User: What is the target, and where on it does the binder sit?

Expert: It is a DUF1659 domain-containing protein from Bacillales. The modelled site combines a largely nonpolar helical surface with neighboring strands and loops.

User: The target sequence is: MAQAILAQSTLRLVFETGVDVKGEPIFKSKTFTNLKKEATPDQMHQAAIALAALCVDPLTSVERNDRSEILG

The starting design, a 78-residue minibinder, is: LSARERAKVKRQADEIGKVPASKQKGAIHHDDYDDDEIEAALLLVALRRGDTRTIGKIAAVFSDELMTRLMRDARALQ

Structure prediction before any mutation:
């Protein structure tokens, strides 16, 4: 039977780093690989808050990306 | 150890006391940072503050292999 195997999980944090010449916000993302597959939304949110506290730029969003391979 | 080698080590130690390199590169608006370097710098800041709760929260979501490497790199930067 076909199976989906989780191959990679990443946590993506998006920060507002400034404004452009038109006054629109500039966003920069940082992606952290090797996210545990068992990491819960609460754990990921707490980790993102902890990482944001070490940075001067405000955190605007937190994303989890999973890539799975289909074997069968 | 030569005097040249001692001077090089002292320069590297002086650089460790600065704000993380990702924050000091100016207005960089794209993802061209080295993720490992950024993570080590953030952990160094947490270690200097003695913020074990911050380190623990980060370690809870990332693999033990990655965290061991980052902690070793952060300690080497101190």
């Amino acid at each position: 039977m076909a199976q989906a195997i989780l191959a990679q999980s990443t946590l993506r944090l998006v920060f507002e780093t400034g404004v452009d010449v038109k006054g629109e916000p500039i966003f920069k993302s940082k992606t952290f690989t090797n996210l545990k597959k068992e990491a819960t939304p609460d754990q990921m949110h707490q980790a993102a808050i902890a990482l944001a506290a070490l940075c001067v730029d405000p955190l605007t969003s937190v994303e989890r990306n999973d890539r799975s391979e289909i074997l069968g | 150890l030569s005097a040249r080698e001692r001077a090089k080590v002292k320069r590297q130690a002086d650089e460790i006391g600065k704000v993380p390199a990702s924050k000091q590169k100016g207005a960089i608006h794209h993802d061209d940072y080295d993720d490992d370097e950024i993570e080590a710098a953030l952990l160094l800041v947490a270690l200097r503050r003695g913020d074990t709760r911050t380190i623990g929260k980060i370690a809870a979501v990332f693999s033990d292999e990655l965290m061991t490497r980052l902690m070793r790199d952060a300690r080497a930067l101190q």

How are its mutants judged?

Expert: Each is made from the incumbent, the best design so far, and compared with it. Every rise, fall or tie is a computed estimate, as is every structure, and nothing is measured. Residues belong to the binder unless marked as the target's.

User: What does D32T do?

Expert: D32 lies in a loop, and its partners are unknown because the starting design cannot be placed reliably on the target. Computed binding stays about level. The threonine mutant's placement is also uncertain, and the starting design remains the incumbent.

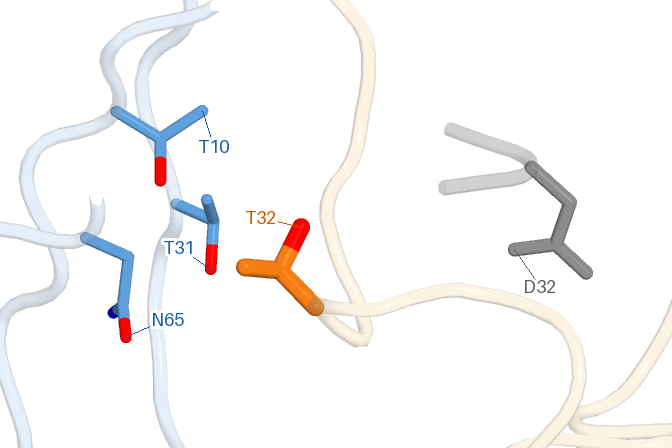
D32T near target T10, T31 and N65, with the old binder overlaid on the new pose, the old side chain gray, the new one orange and target residues blue. In every panel, a dashed line is a polar contact in that particular model; a bond that most other predictions lack is treated as absent in the text.

User: And A41L?

Expert: A41 is in helix 2, again with no assignable contacts. Computed binding goes up sharply, and this mutant becomes the incumbent. L41 makes no consistent contact with the target, so direct contacts don't explain the gain. The larger side chain may help the binder's own helices pack.

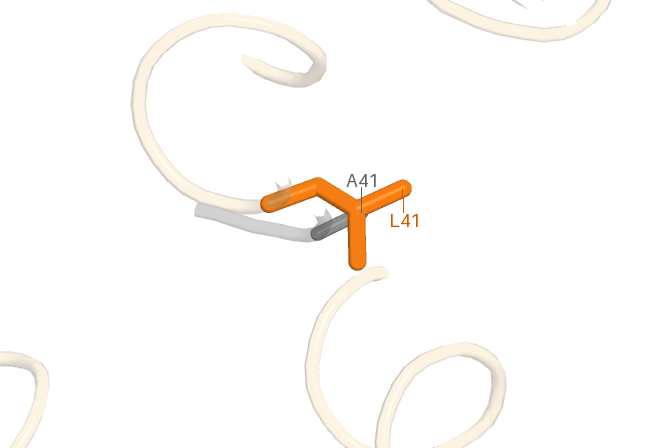
A41L, with no target residue near enough to draw.

User: What about K57I/I58L?

Expert: Both are in helix 3, where K57 rests on target Q46 and I58 on target L51. The calculation favors the pair, and both are carried forward. I57 covers target Q46 and A47, while L58 has no lasting target contact. Elsewhere, H30, D35 and L41 reach target C55, F32 and L54, respectively, although G26 loses its backbone hydrogen bonds to target A53 and V56. Isoleucine plausibly suits the nonpolar surface at target A47, but neither mutation can be credited alone.

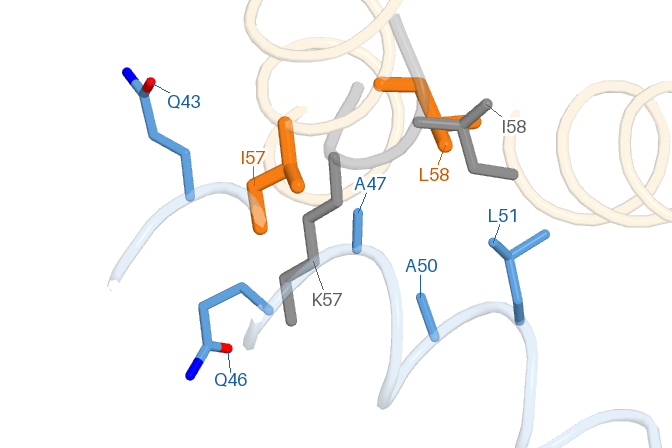
K57I/I58L with target Q43, Q46, A47, A50 and L51.

User: What happens with I57S?

Expert: I57 lies against target Q46 and A47. With serine there, computed binding goes down, so isoleucine stays. S57 only grazes those residues, and a new salt bridge from D35 to target K30 does not compensate. A small polar side chain probably covers too little of the target helix.

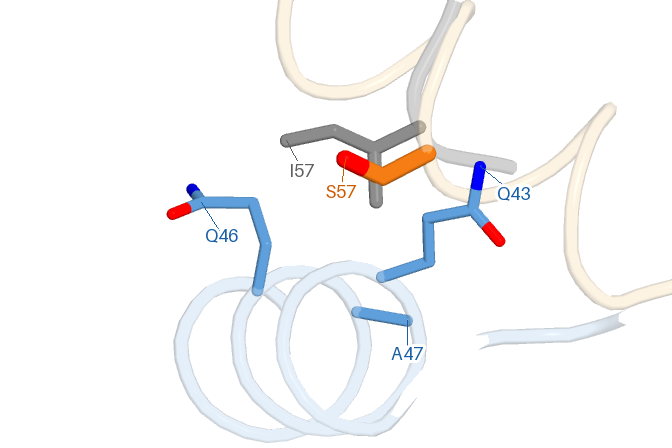
I57S beside target Q43, Q46 and A47.

User: How does D34S fare?

Expert: The loop residue D34 just brushes target K30. The calculation shows no clear preference, and the mutation is not kept. Serine is equally peripheral, which may explain the tie. D35 gains a salt bridge to target K30, while H30 leaves target C55.

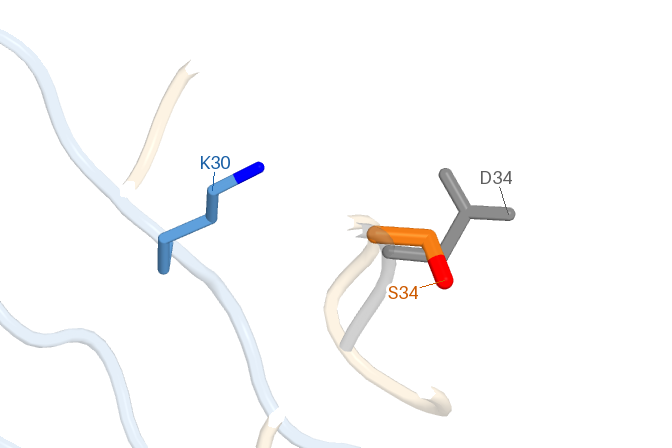
D34S next to target K30.

User: What does A27Y change?

Expert: A27, in the same loop, forms a backbone-to-backbone hydrogen bond with target L54. Computed binding goes up, and Y27 joins the incumbent. Tyrosine retains that bond and also lays its side chain against target L54. Burying this leucine with an aromatic ring likely outweighs the losses elsewhere, which include H30's hydrogen bond to target D57.

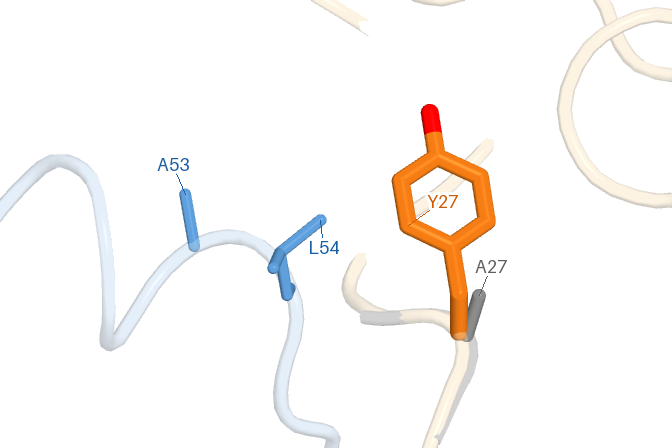
A27Y with target A53 and L54.

User: And Y27A/A60P?

Expert: Y27 holds target L54 through backbone and side chain, and A60 in helix 3 touches target Q43. This mutant is disfavored by the calculation and dropped. A27 keeps only the backbone bond, while P60 still meets target Q43. I28 and L41 also lose their packing against target C55 and L54, respectively. Given the A27Y result, removing the ring probably contributes. Proline can strain a helix, but its share is not isolated.

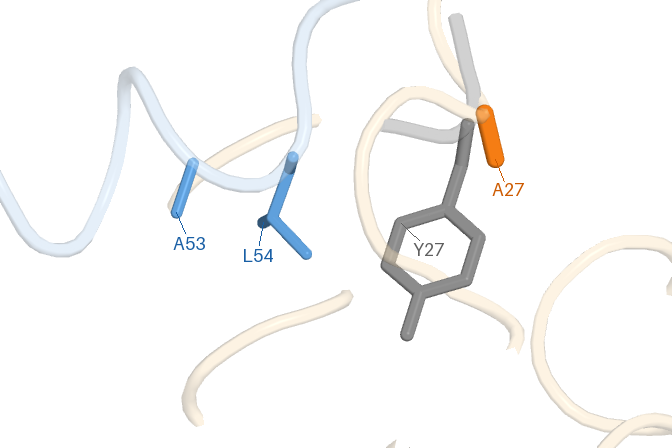
The Y27A mutation with target A53 and L54.

User: What does D34S do with Y27 present?

Expert: D34 still only skims target K30. This time computed binding goes down steeply, and aspartate is retained. S34 skims the same lysine, but Y27 loses its packing against target L54, and D35 and I38 move from target F32 toward target T31 and L51. Position 34 may influence the loop's shape in a way that matters once tyrosine is present. A tie in one background need not carry over to another.

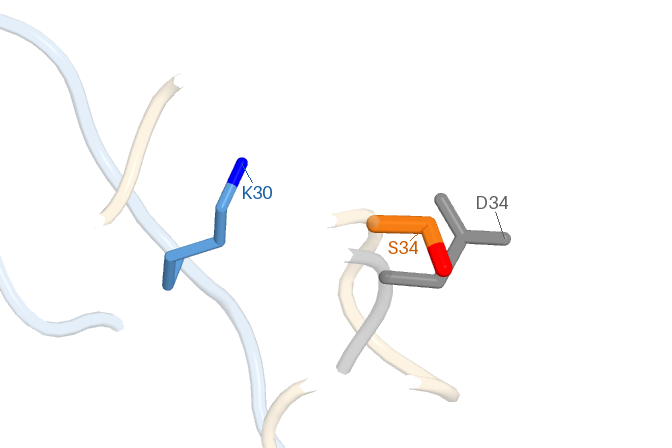
D34S in the Y27 background, with target K30.

User: What about I57N?

Expert: I57 spans target Q46 and A47. The calculation strongly disfavors asparagine, so the incumbent stands. N57 touches target Q46 alone, and packing is also lost between Y27 and target L54 and from D35 and I38 to target F32. Together with the serine result, this suggests that position 57 needs nonpolar bulk reaching target A47.

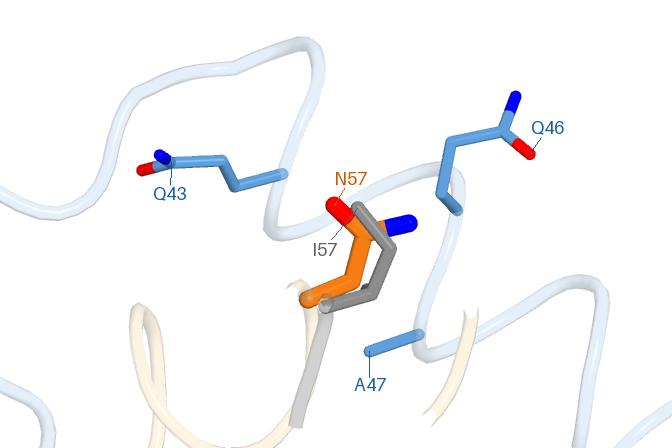
I57N alongside target Q43, Q46 and A47.

User: How does L42M compare?

Expert: L42 in helix 2 nestles among target A50, L51 and L54. Computed binding goes down a long way, and leucine stays. Methionine keeps target L51 and L54 but misses target A50, and Y27's ring slips off target L54. Both side chains are hydrophobic, so leucine's branched shape is probably what fits here.

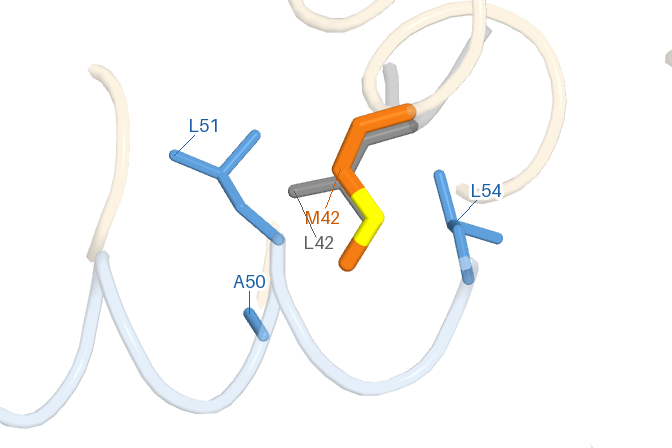
L42M among target A50, L51 and L54.

User: And L66V?

Expert: L66 in helix 4 leans on target N34. The mutant is heavily disfavored by the calculation and set aside. Valine still touches target N34, but V61 parts from target L35 and F62 from target L51. Shorter and less comfortable in a helix, valine may give that neighboring segment poorer support.

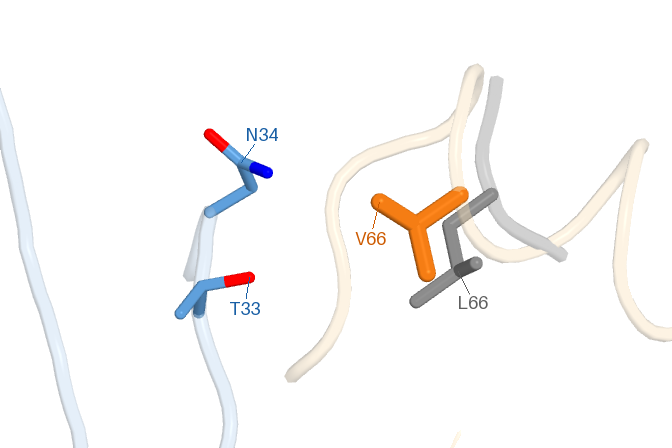
L66V with target T33 and N34.

User: What happens with I28N?

Expert: The loop residue I28 pairs its backbone with those of target L54 and V56 and packs against target L54 and C55. There is a large drop in computed binding, so I28 remains. The binder shifts position, N28 finds no stable partner, and Y27 and H29 release target L54 and V56. New contacts from V45 and L58 don't make up for this. Isoleucine's nonpolar packing likely holds the loop in register for its backbone bonds.

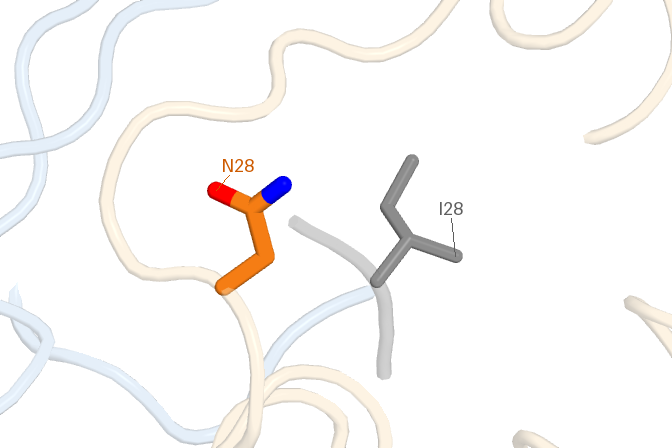
I28N, with the old binder superimposed on the new pose and no target residue close enough to show.

User: What does E39V do?

Expert: E39 in helix 2 sits against target F32. The calculation favors valine, making this mutant the incumbent. V39 meets the same ring, while L58 gains contact with target L51 and V61 leaves target L35. A nonpolar side chain is probably a better neighbor for phenylalanine than a carboxylate, which is costly to shield from water.

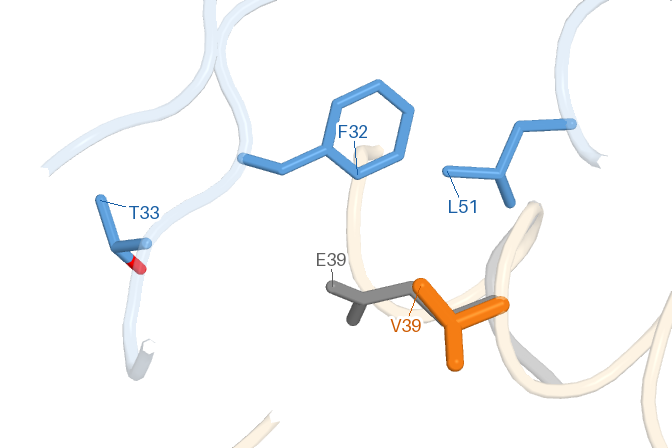
E39V with target F32, T33 and L51.

User: How about A59D?

Expert: A59 in helix 3 hydrogen-bonds through its backbone to target K36. Computed binding is essentially unchanged, and alanine stays. Aspartate preserves the bond without adding a salt bridge, presumably leaving the side chain little to contribute.

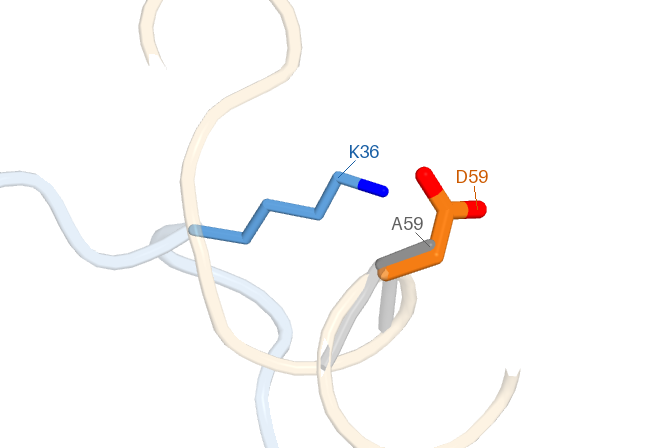
A59D beside target K36.

User: And R53M?

Expert: R53 in helix 3 makes only glancing contact with target Q46. The calculation rates the mutant about even with the incumbent, which is kept. M53 has no persistent target partner, and L58 loses touch with target L51. Position 53 seems too peripheral to matter much.

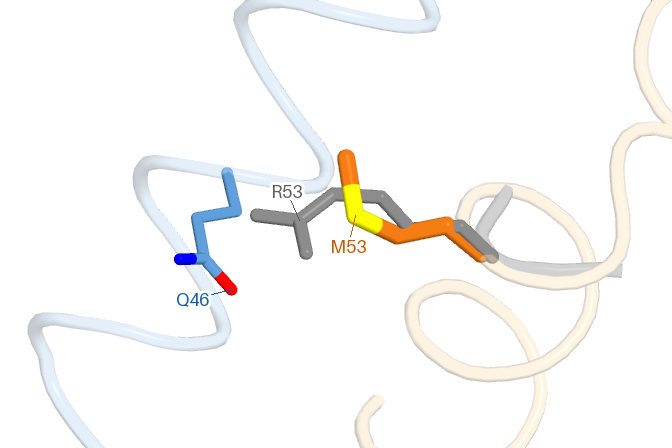
R53M near target Q46.

User: What about D64T?

Expert: D64 in helix 4 forms a salt bridge with target K36. Computed binding holds roughly steady, and the mutation is not adopted. Threonine hardly reaches the lysine, and L58 again leaves target L51. The bridge may be worth little because water competes for both charges.

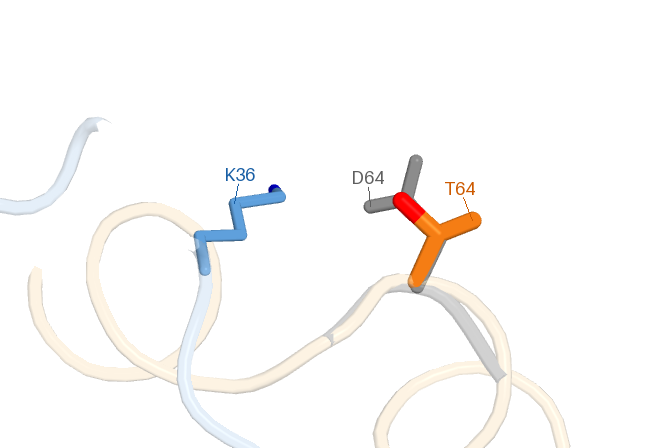
D64T with target K36.

User: How does G26L fare?

Expert: The loop residue G26 lightly brushes target A53, L54, C55 and V56. The calculation neither favors nor disfavors leucine, so glycine remains. L26 settles on no target residue, and Y27 loses its backbone bond to target L54. The contacts don't explain why that loss is tolerated.

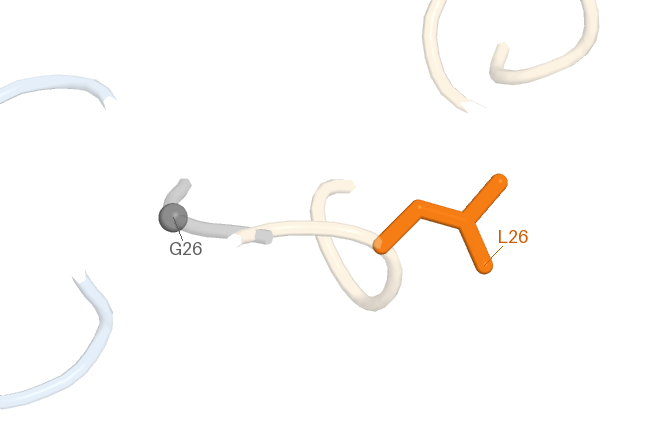
G26L, with the old binder overlaid on the new pose and no target residue within drawing range.

User: What does I28Y do?

Expert: I28 has its backbone bonds to target L54 and V56 and its packing against target L54 and C55. Computed binding goes down sharply, and isoleucine is kept. Tyrosine retains the packing and the bond to target V56, but trades the bond to target L54 for one to the backbone of target L51. H30 rearranges, D31 loses its salt bridge to target K28, and L41 leaves target L54. The ring probably displaces the loop. With asparagine also disfavored, this position appears to need both compactness and nonpolar character.

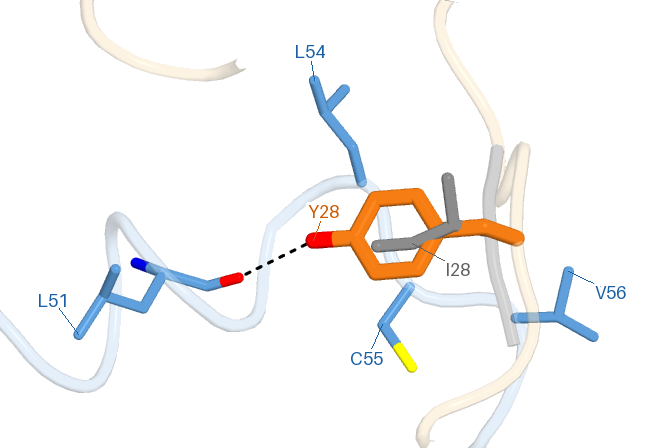
I28Y with target L51, L54, C55 and V56.

User: Which design is best overall?

Expert: The one carrying A27Y/E39V/A41L/K57I/I58L. Its computed binding is far above the starting design's, and its interface is predicted with confidence. Its sequence is: LSARERAKVKRQADEIGKVPASKQKGYIHHDDYDDDEIVALLLLVALRRGDTRTIGILAAVFSDELMTRLMRDARALQ

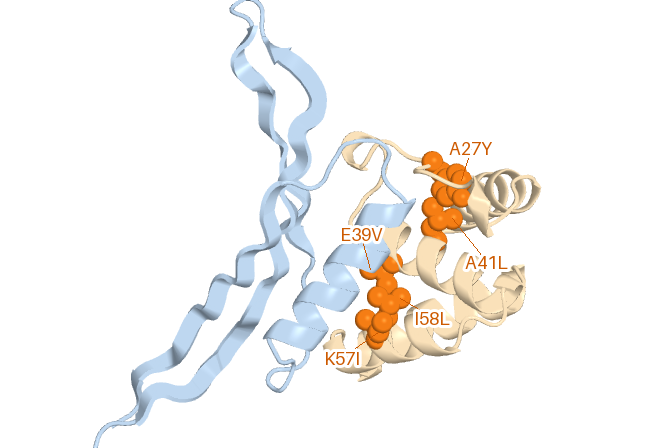
The whole final complex, with the target pale blue, the binder pale orange and side chains that differ from the start as orange spheres.

User: What does this target want from a binder?

Expert: The predictions favor nonpolar packing on the target helix, flanked by backbone pairing. On one side, Y27 and I28 bond to the target backbone around L54 and V56, with an aromatic ring preferred at 27 and isoleucine at 28. In the middle, L42 fits target A50, L51 and L54, I57 covers target Q46 and A47, and I38 and V39 supply nonpolar surface for target F32. Leucine is strongly preferred to alanine at 41, perhaps partly for the binder's own fold. On the other side, V61 and S63 pair with the backbone of target K36 and N34, and F62 packs against target F32, L35 and L51, though no mutant tests those binder positions.

The calculation disfavors small polar residues at 57, asparagine or tyrosine at 28, and even the conservative L42M and L66V. It also argues for keeping D34 once Y27 is present. The substitutions at 26, 53, 59 and 64 make little difference, so the predictions put close-fitting nonpolar side chains ahead of charges at the rim.